# Mutating a minibinder against a Thermus DNA ADP-ribosyl transferase

The target was DNA ADP-ribosyl transferase from Thermus sp., possibly a single domain of it.

Target sequence: MKRTYPEPTPIYHITHIDNLKGILRMGKLLAHNQSPPKQRSIAYAHIQERRNRAKVPQPPGGVLHDYVPFYFCPRSPMLYAIYSGATEYQGGQEPILHLVSSAQAVHKAGLPFVFTDRHGVLSHARFFRQLEELAQLDWEAIQASYWADPPELREKKQAEFLVYKAFPWALIEEIAVYSQRVGEEVLKILKQFPEARRPRVCIRKDWYY

Starting binder: MKVFVEENKQGTEFTIIVEKDGKQVGRSEAHGPEEAIMILAMLDPEDVVFNHVEGEKSVAVMTVKEFIEELERRLQ

Computed backbone of the complex, before any changes:
Amino acid sequence: MKRTYPEPTPIYHITHIDNLKGILRMGKLLAHNQSPPKQRSIAYAHIQERRNRAKVPQPPGGVLHDYVPFYFCPRSPMLYAIYSGATEYQGGQEPILHLVSSAQAVHKAGLPFVFTDRHGVLSHARFFRQLEELAQLDWEAIQASYWADPPELREKKQAEFLVYKAFPWALIEEIAVYSQRVGEEVLKILKQFPEARRPRVCIRKDWYY
Amino acid sequence: MKVFVEENKQGTEFTIIVEKDGKQVGRSEAHGPEEAIMILAMLDPEDVVFNHVEGEKSVAVMTVKEFIEELERRLQ
Repeated sequence: MKRTYPEPTPIYHITHIDNLKGILRMGKLLAHNQSPPKQRSIAYAHIQERRNRAKVPQPPGGVLHDYVPFYFCPRSPMLYAIYSGATEYQGGQEPILHLVSSAQAVHKAGLPFVFTDRHGVLSHARFFRQLEELAQLDWEAIQASYWADPPELREKKQAEFLVYKAFPWALIEEIAVYSQRVGEEVLKILKQFPEARRPRVCIRKDWYY
Repeated sequence: MKVFVEENKQGTEFTIIVEKDGKQVGRSEAHGPEEAIMILAMLDPEDVVFNHVEGEKSVAVMTVKEFIEELERRLQ
């Protein structure tokens, strides 16, 4: 009853396929403040400014832009904003990848992390650092198909798992894609990096709008 | 060429469809991973496989070579 969250707990990072080569070249995802190579942005500009100022009140501290962010669900509100054309990026959802890992893999690797009970930019977001505290997240909200209302449900669906500075490529277990075309392109990119760990590649249309 | 593999839940029956430029150019049935490997070994190892298992929402994406390796692991 108290343990209503998945174990292992999947975590999801979305990014544009144009960013994949850079990630593979570096062997890691980099936090915004780690000056990653040129990337195609899919984010809201005003949210990025807030993340650059929002302090993390748990060790290792810093600001949200010091962390590589993950959601606890696919088909996120951010992906909806992309799909609907609400951001400066107008390329739609098809080239957007879901990079999948787990909270337990991060913990086992000894990487510094925190996670939140709702969107981390919110002043009332609570920050946690012990995996047992995953039980404090609203997993009904995280897993809900309809999330636009009420506002509290929408906030909680945007709970974040945050990994300090860098996330090793080796911990990515799957690349989920929208279509056959994107799947083929992902394989072509992965072929250029034979030394990198090869995650499974899956078409998961139900993870998209 | 693109290769579509439909697999039953038990991994014992395979339908293998080969497409070129969106048109089906081949169709084979295999009874078990060994027969599937024999059919797939005749294809270009770098062609893309889309593998769907009955009842699953996802479709796996890999090369013919990788899928043969996967089937070989199942036989171990």

Every structure and outcome here was computed rather than measured.

## The strand pairing and its neighbours

The first variant made Ser58Gln, Val59Phe and Ala60Val in the binder. Ser58 had rested on target Arg204, Val59 had paired backbones with target Ile203, and Ala60 had grazed target Val201 and Cys202. Predicted binding was essentially unchanged, so the starting design stayed. Val60 reached target Arg200, and binder Lys57 gained a salt bridge to target Asp206. Phe59 kept the pairing, presumably because backbone hydrogen bonds need no particular side chain.

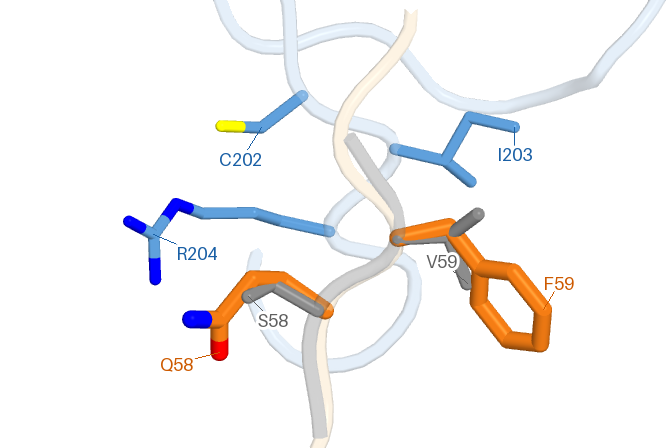
Val59Phe and Ser58Gln beside target Cys202, Ile203 and Arg204, with old side chains gray, new ones orange and target residues blue. Dashes in these pictures mark polar contacts in a single prediction; only those that persist from model to model count as bonds in the text.

Next came Glu46Gln, Ser58Tyr and Val59Thr, at positions touching target Lys191, Arg204 and Ile203, respectively. The variant underperformed in silico. Tyr58 added target Cys202 and Thr59 stayed paired, while Gln46 traded a salt bridge for hydrogen bonds. Losing that charge may have been the cost.

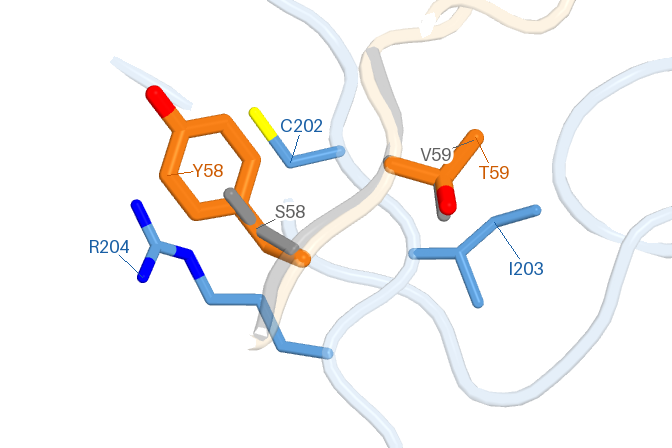
Val59Thr and Ser58Tyr with target Cys202, Ile203 and Arg204.

Lys2Arg, Ser58Val and Val61Thr followed. Lys2 had formed a salt bridge with target Glu184, and Val61 had nestled among target Gly183, Leu187, Val201 and Ile203, pairing backbones with Val201. By the model, binding became far less likely, with no reliable placement. Threonine's hydroxyl may have suited that hydrophobic patch poorly.

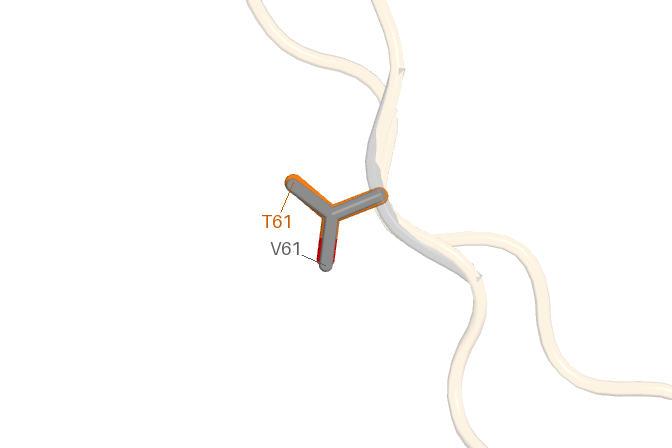
Val61Thr, with the old binder laid onto the new pose.

Phe4Tyr, Glu46Asp and Lys57Glu altered the residues facing target Gln180, Lys191 and Asp206. The predicted effect was neutral. Asp46 kept the salt bridge, and Tyr4 gained a hydrogen bond to target Gln180, perhaps offset by repulsion between Glu57 and target Asp206.

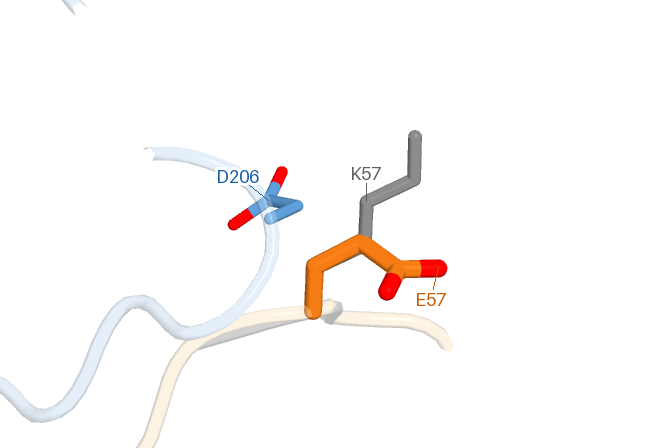
Lys57Glu beside target Asp206.

Lys2Asn, Ala60Leu and Val61Trp changed the partner of target Glu184 and two residues on the binder's fifth strand, alongside target Val201. The modelled interface deteriorated sharply, leaving no dependable pose. Tryptophan was plausibly too large for the space valine had filled.

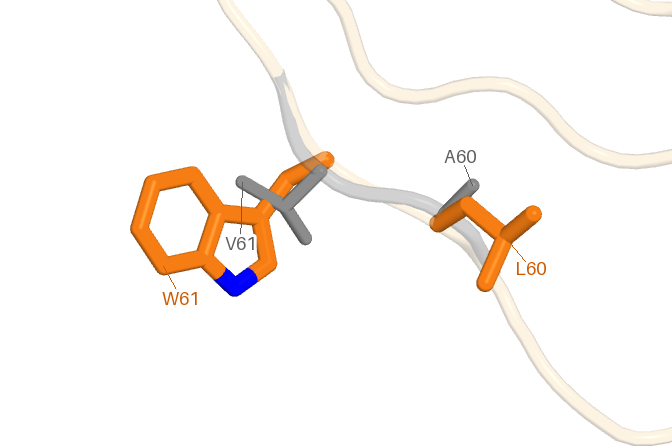
Val61Trp and Ala60Leu, with the old binder superimposed on the new pose.

## The helix-facing sheet and its surroundings

Val48Arg and Phe50Tyr lay on the binder's fourth strand, where Val48 had touched target Glu184 and Leu187, and Phe50 target Gln180, Glu184 and Ile203. The pair was predicted to bind far worse and could not be placed confidently. A long, charged arginine against the target's leucine is one possible cause.

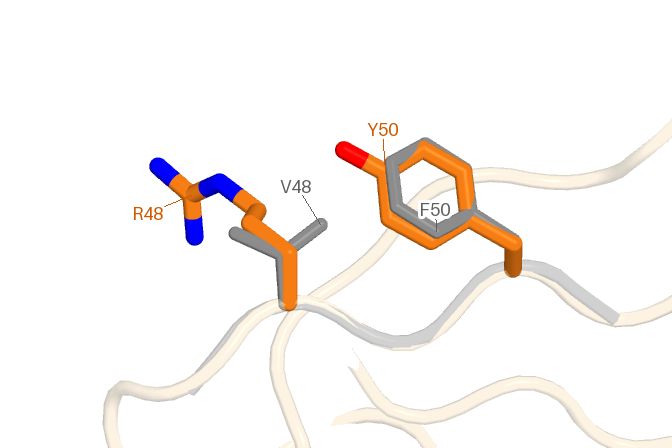
Phe50Tyr and Val48Arg, with the old binder overlaid on the new pose.

Ala41Ser and Arg73Lys, at helical positions without steady target contact, came with Ala60Ser, on the fringe of target Val201 and Cys202. The predicted effect was slightly positive, and all three were carried forward. Ser60 still only grazed its neighbours, so the contacts did not explain the gain.

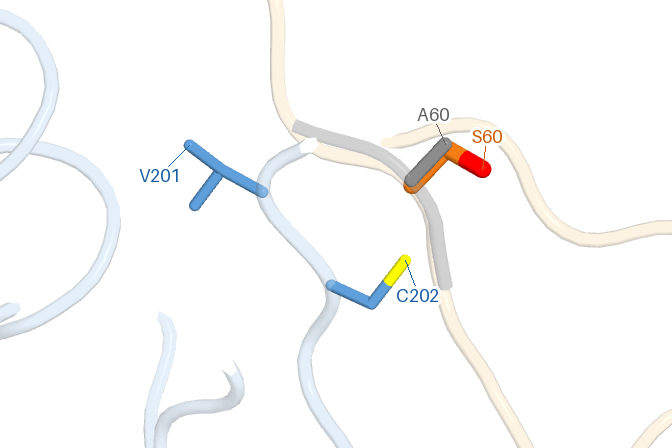
Ala60Ser near target Val201 and Cys202.

On that background, Lys57Tyr and Ser58Pro changed the loop against target Asp206 and Arg204, and Val61Met the residue in the hydrophobic patch. This variant underperformed badly in silico, with no trustworthy pose. Methionine may have been too long, although proline could also have distorted the loop.

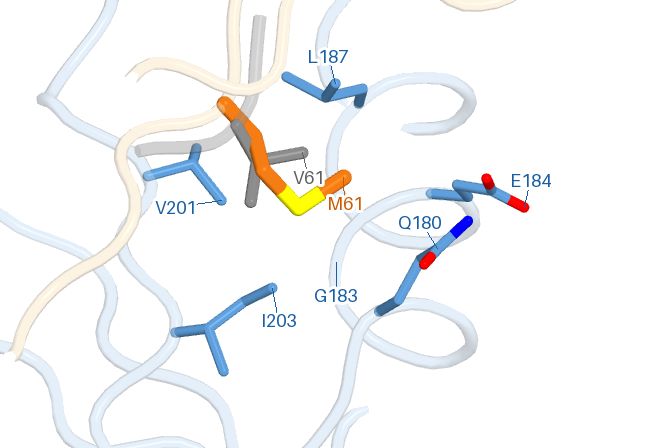
Val61Met among target Gly183, Leu187, Val201 and Ile203.

Lys2Arg, Val48Ile and Phe50His replaced three residues that had leaned on target Glu184. Predicted binding fell steeply, and no convincing placement emerged. Isoleucine may have crowded the target helix, or histidine may have been too polar beside target Ile203.

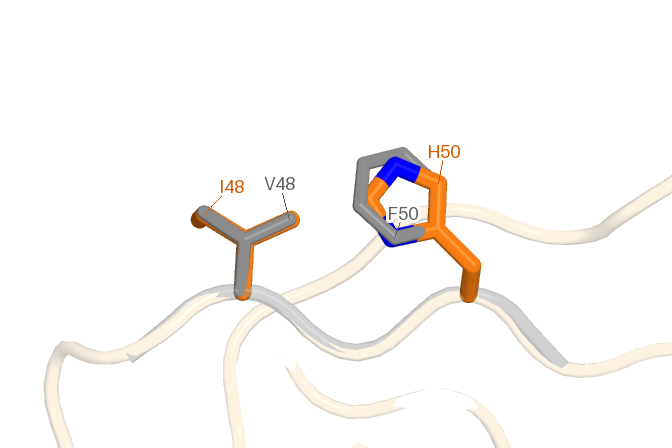
Phe50His and Val48Ile, with the old binder laid over the new pose.

## The rim and the scaffold behind it

Glu46Asp shortened the partner of target Lys191, while Glu6Leu and Glu70Leu replaced residues with no lasting target contact. The model rated this variant less likely to bind. Asp46 held its salt bridge and had been tolerated earlier, which casts suspicion on the leucines, though neither engaged the target.

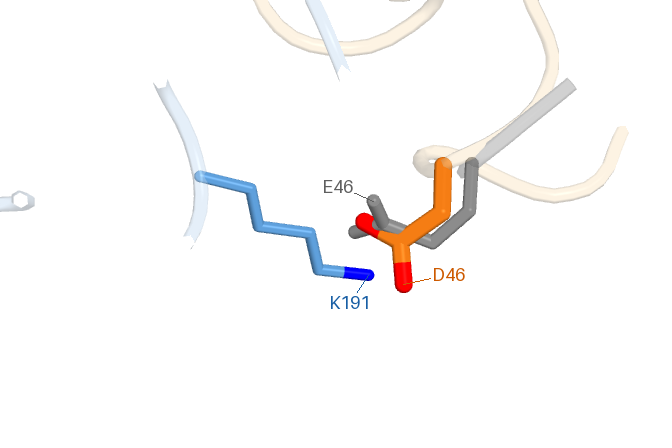
Glu46Asp beside target Lys191.

Asn8Ser, Phe14Tyr and Arg27His changed a binder loop and the second and third strands, all without steady target contact. The variant outperformed the best design so far in silico and replaced it. The new residues also stayed off the target. An effect on the binder's fold is conceivable, but the contacts gave no explanation.

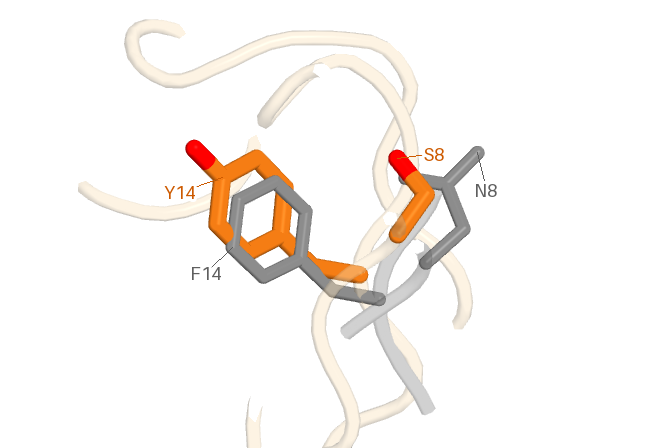
Asn8Ser and Phe14Tyr in the binder.

## The salt bridges and the hydrophobic patch

Lys2Arg and Glu66Asp altered the salt bridges to target Glu184 and Arg198, and Phe50Tyr the ring against target Gln180, Glu184 and Ile203. The predicted effect was negative. Both bridges survived and Tyr50 hydrogen-bonded to target Glu184, but binder Phe4 and Val59 lost their packing on target Gln180 and Ile203, suggesting a shifted sheet. Because a pose survived with Tyr50, Val48Arg looks the likelier cause of their earlier joint collapse.

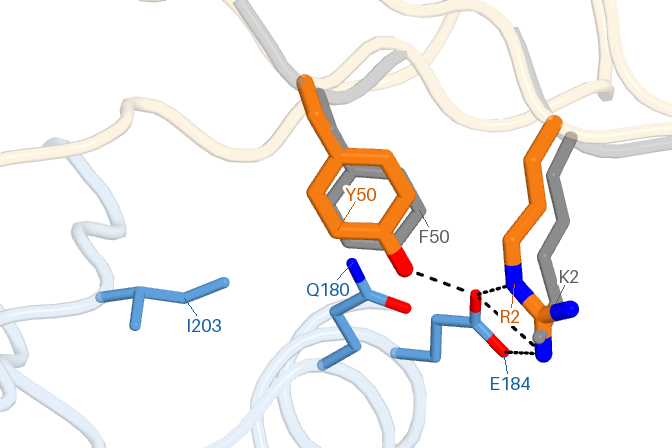
Phe50Tyr and Lys2Arg with target Gln180, Glu184 and Ile203.

Val48Arg, Ser60Phe and Val61Phe replaced both valines touching target Leu187 and the serine skimming target Cys202. Binding was predicted to be much worse, and the pose became uncertain. Larger side chains probably kept the sheet from seating closely.

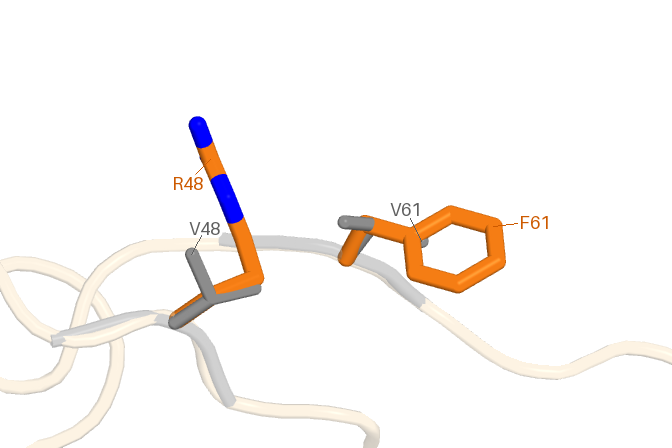
Val61Phe and Val48Arg, with the old binder superimposed on the new pose.

Lys2Arg, Lys20Glu and Lys57Glu exchanged three lysines, the first paired with target Glu184, the second without a steady partner and the third against target Asp206. The model saw little difference. Arg2 kept the salt bridge and packed against its partner. Glu57 again sat near a like charge, suggesting a forgiving position.

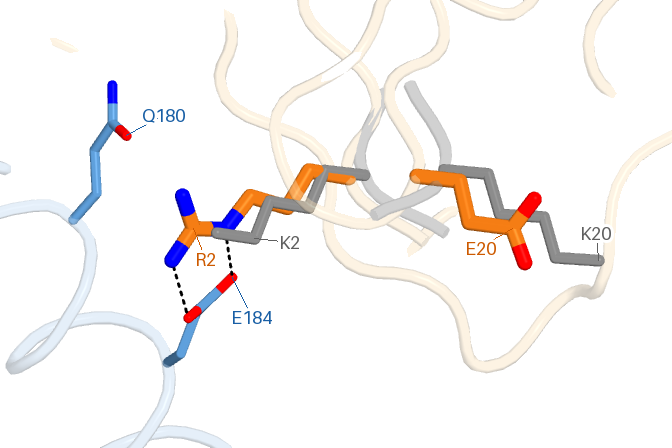
Lys2Arg and Lys20Glu, with target Gln180 and Glu184.

Lys2Tyr, Ser60Leu and Val61Phe changed the contact with target Glu184 and the strand beside target Val201. The modelled interface deteriorated severely, with no credible pose. The missing charge may have mattered, but every variant replacing Val61 had fared this way.

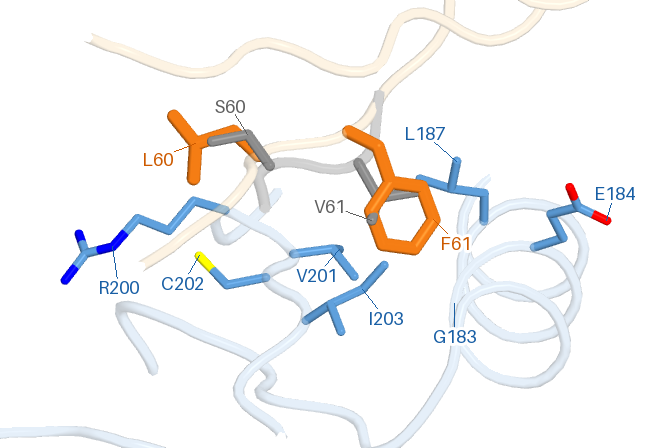
Val61Phe and Ser60Leu near target Leu187, Arg200, Val201 and Ile203.

## The loops and outer strands

Glu46Asp and Lys57Pro changed the loop residues meeting target Lys191 and Asp206. Predicted binding held level, and neither was adopted. Asp46 retained its salt bridge, while Pro57 only brushed target Ile203 and Asp206, implying that the lysine's packing was dispensable.

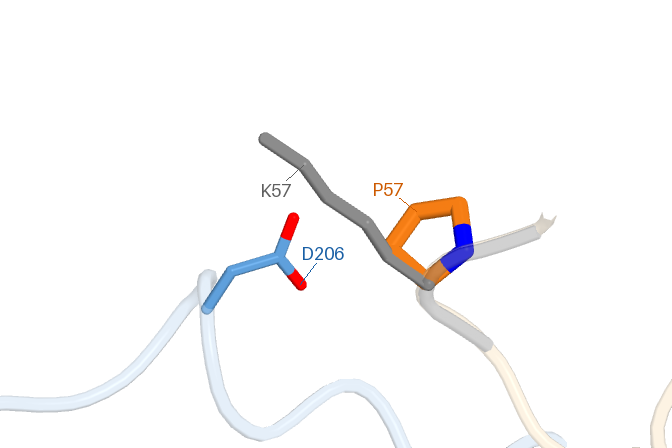
Lys57Pro beside target Asp206.

Lys57Pro, opposite target Asp206, was then combined with Gly26Leu, at a third-strand position lacking steady target contact. This variant was predicted to bind better, and both mutations were kept. Pro57 again made glancing contact, and Leu26 had no steady partner. Leucine may have stabilized the strand, since glycine favors sheets poorly, but it was never tested alone.

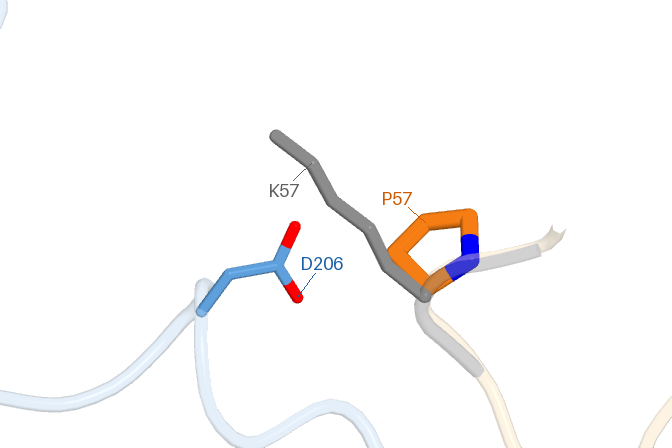
Lys57Pro with target Asp206.

Phe4Tyr and Glu46Asp changed a ring that now only skimmed target Gln180 and the acid paired with target Lys191. In silico the variant merely matched the best design so far and was not kept. Tyr4 packed on and hydrogen-bonded to target Gln180, and Asp46 preserved the bridge. The new hydrogen bond may simply have replaced one to water.

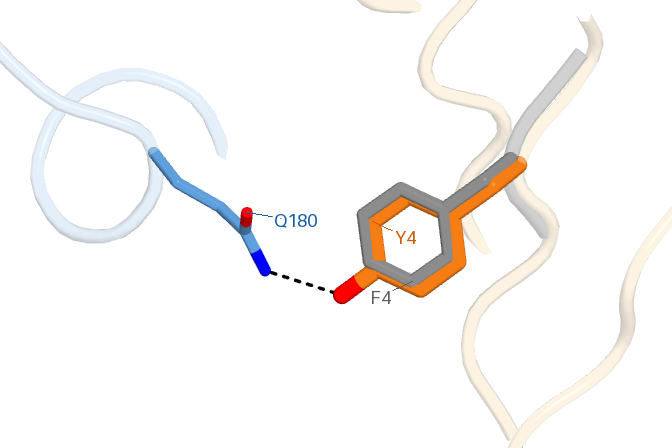
Phe4Tyr beside target Gln180.

## The whole interface

The best design overall carried Asn8Ser, Phe14Tyr, Gly26Leu, Arg27His, Ala41Ser, Lys57Pro, Ala60Ser and Arg73Lys. It was predicted to bind far better than the start, with moderate confidence in its interface.

Final binder: MKVFVEESKQGTEYTIIVEKDGKQVLHSEAHGPEEAIMILSMLDPEDVVFNHVEGEPSVSVMTVKEFIEELEKRLQ

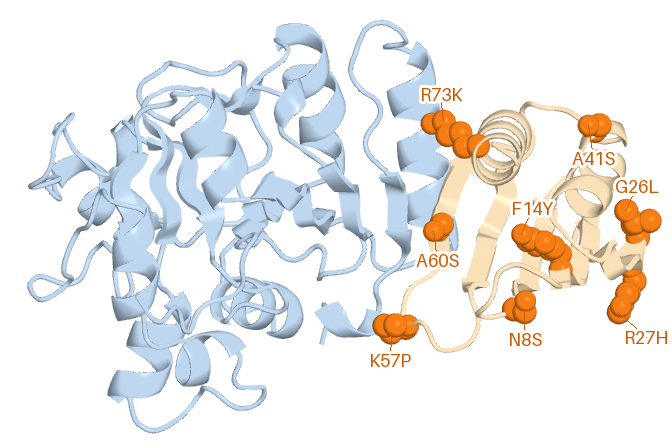
The final complex, with the target pale blue, the binder pale orange and side chains that differ from the start as orange spheres.

The predictions favor a binder strand whose positions 59 and 61 pair backbones with target Ile203 and Val201. They favor compact hydrophobic side chains, Val48 and Val61, against target Leu187, and the nonpolar ring of Phe50 between the target's helix and strand. Around these, they favor a positive residue at binder position 2 for target Glu184, and acids at 46 and 66 for target Lys191 and Arg198. Binder positions 57 to 60 accepted some variety.

The changes to avoid appear to be larger or more polar residues at binder positions 48 and 61, and perhaps polar rings at 50, although none was tested alone. Extra hydrogen bonds to the target brought no net predicted gain. Every predicted improvement came from leaving the central contacts intact and mutating peripheral or scaffold positions.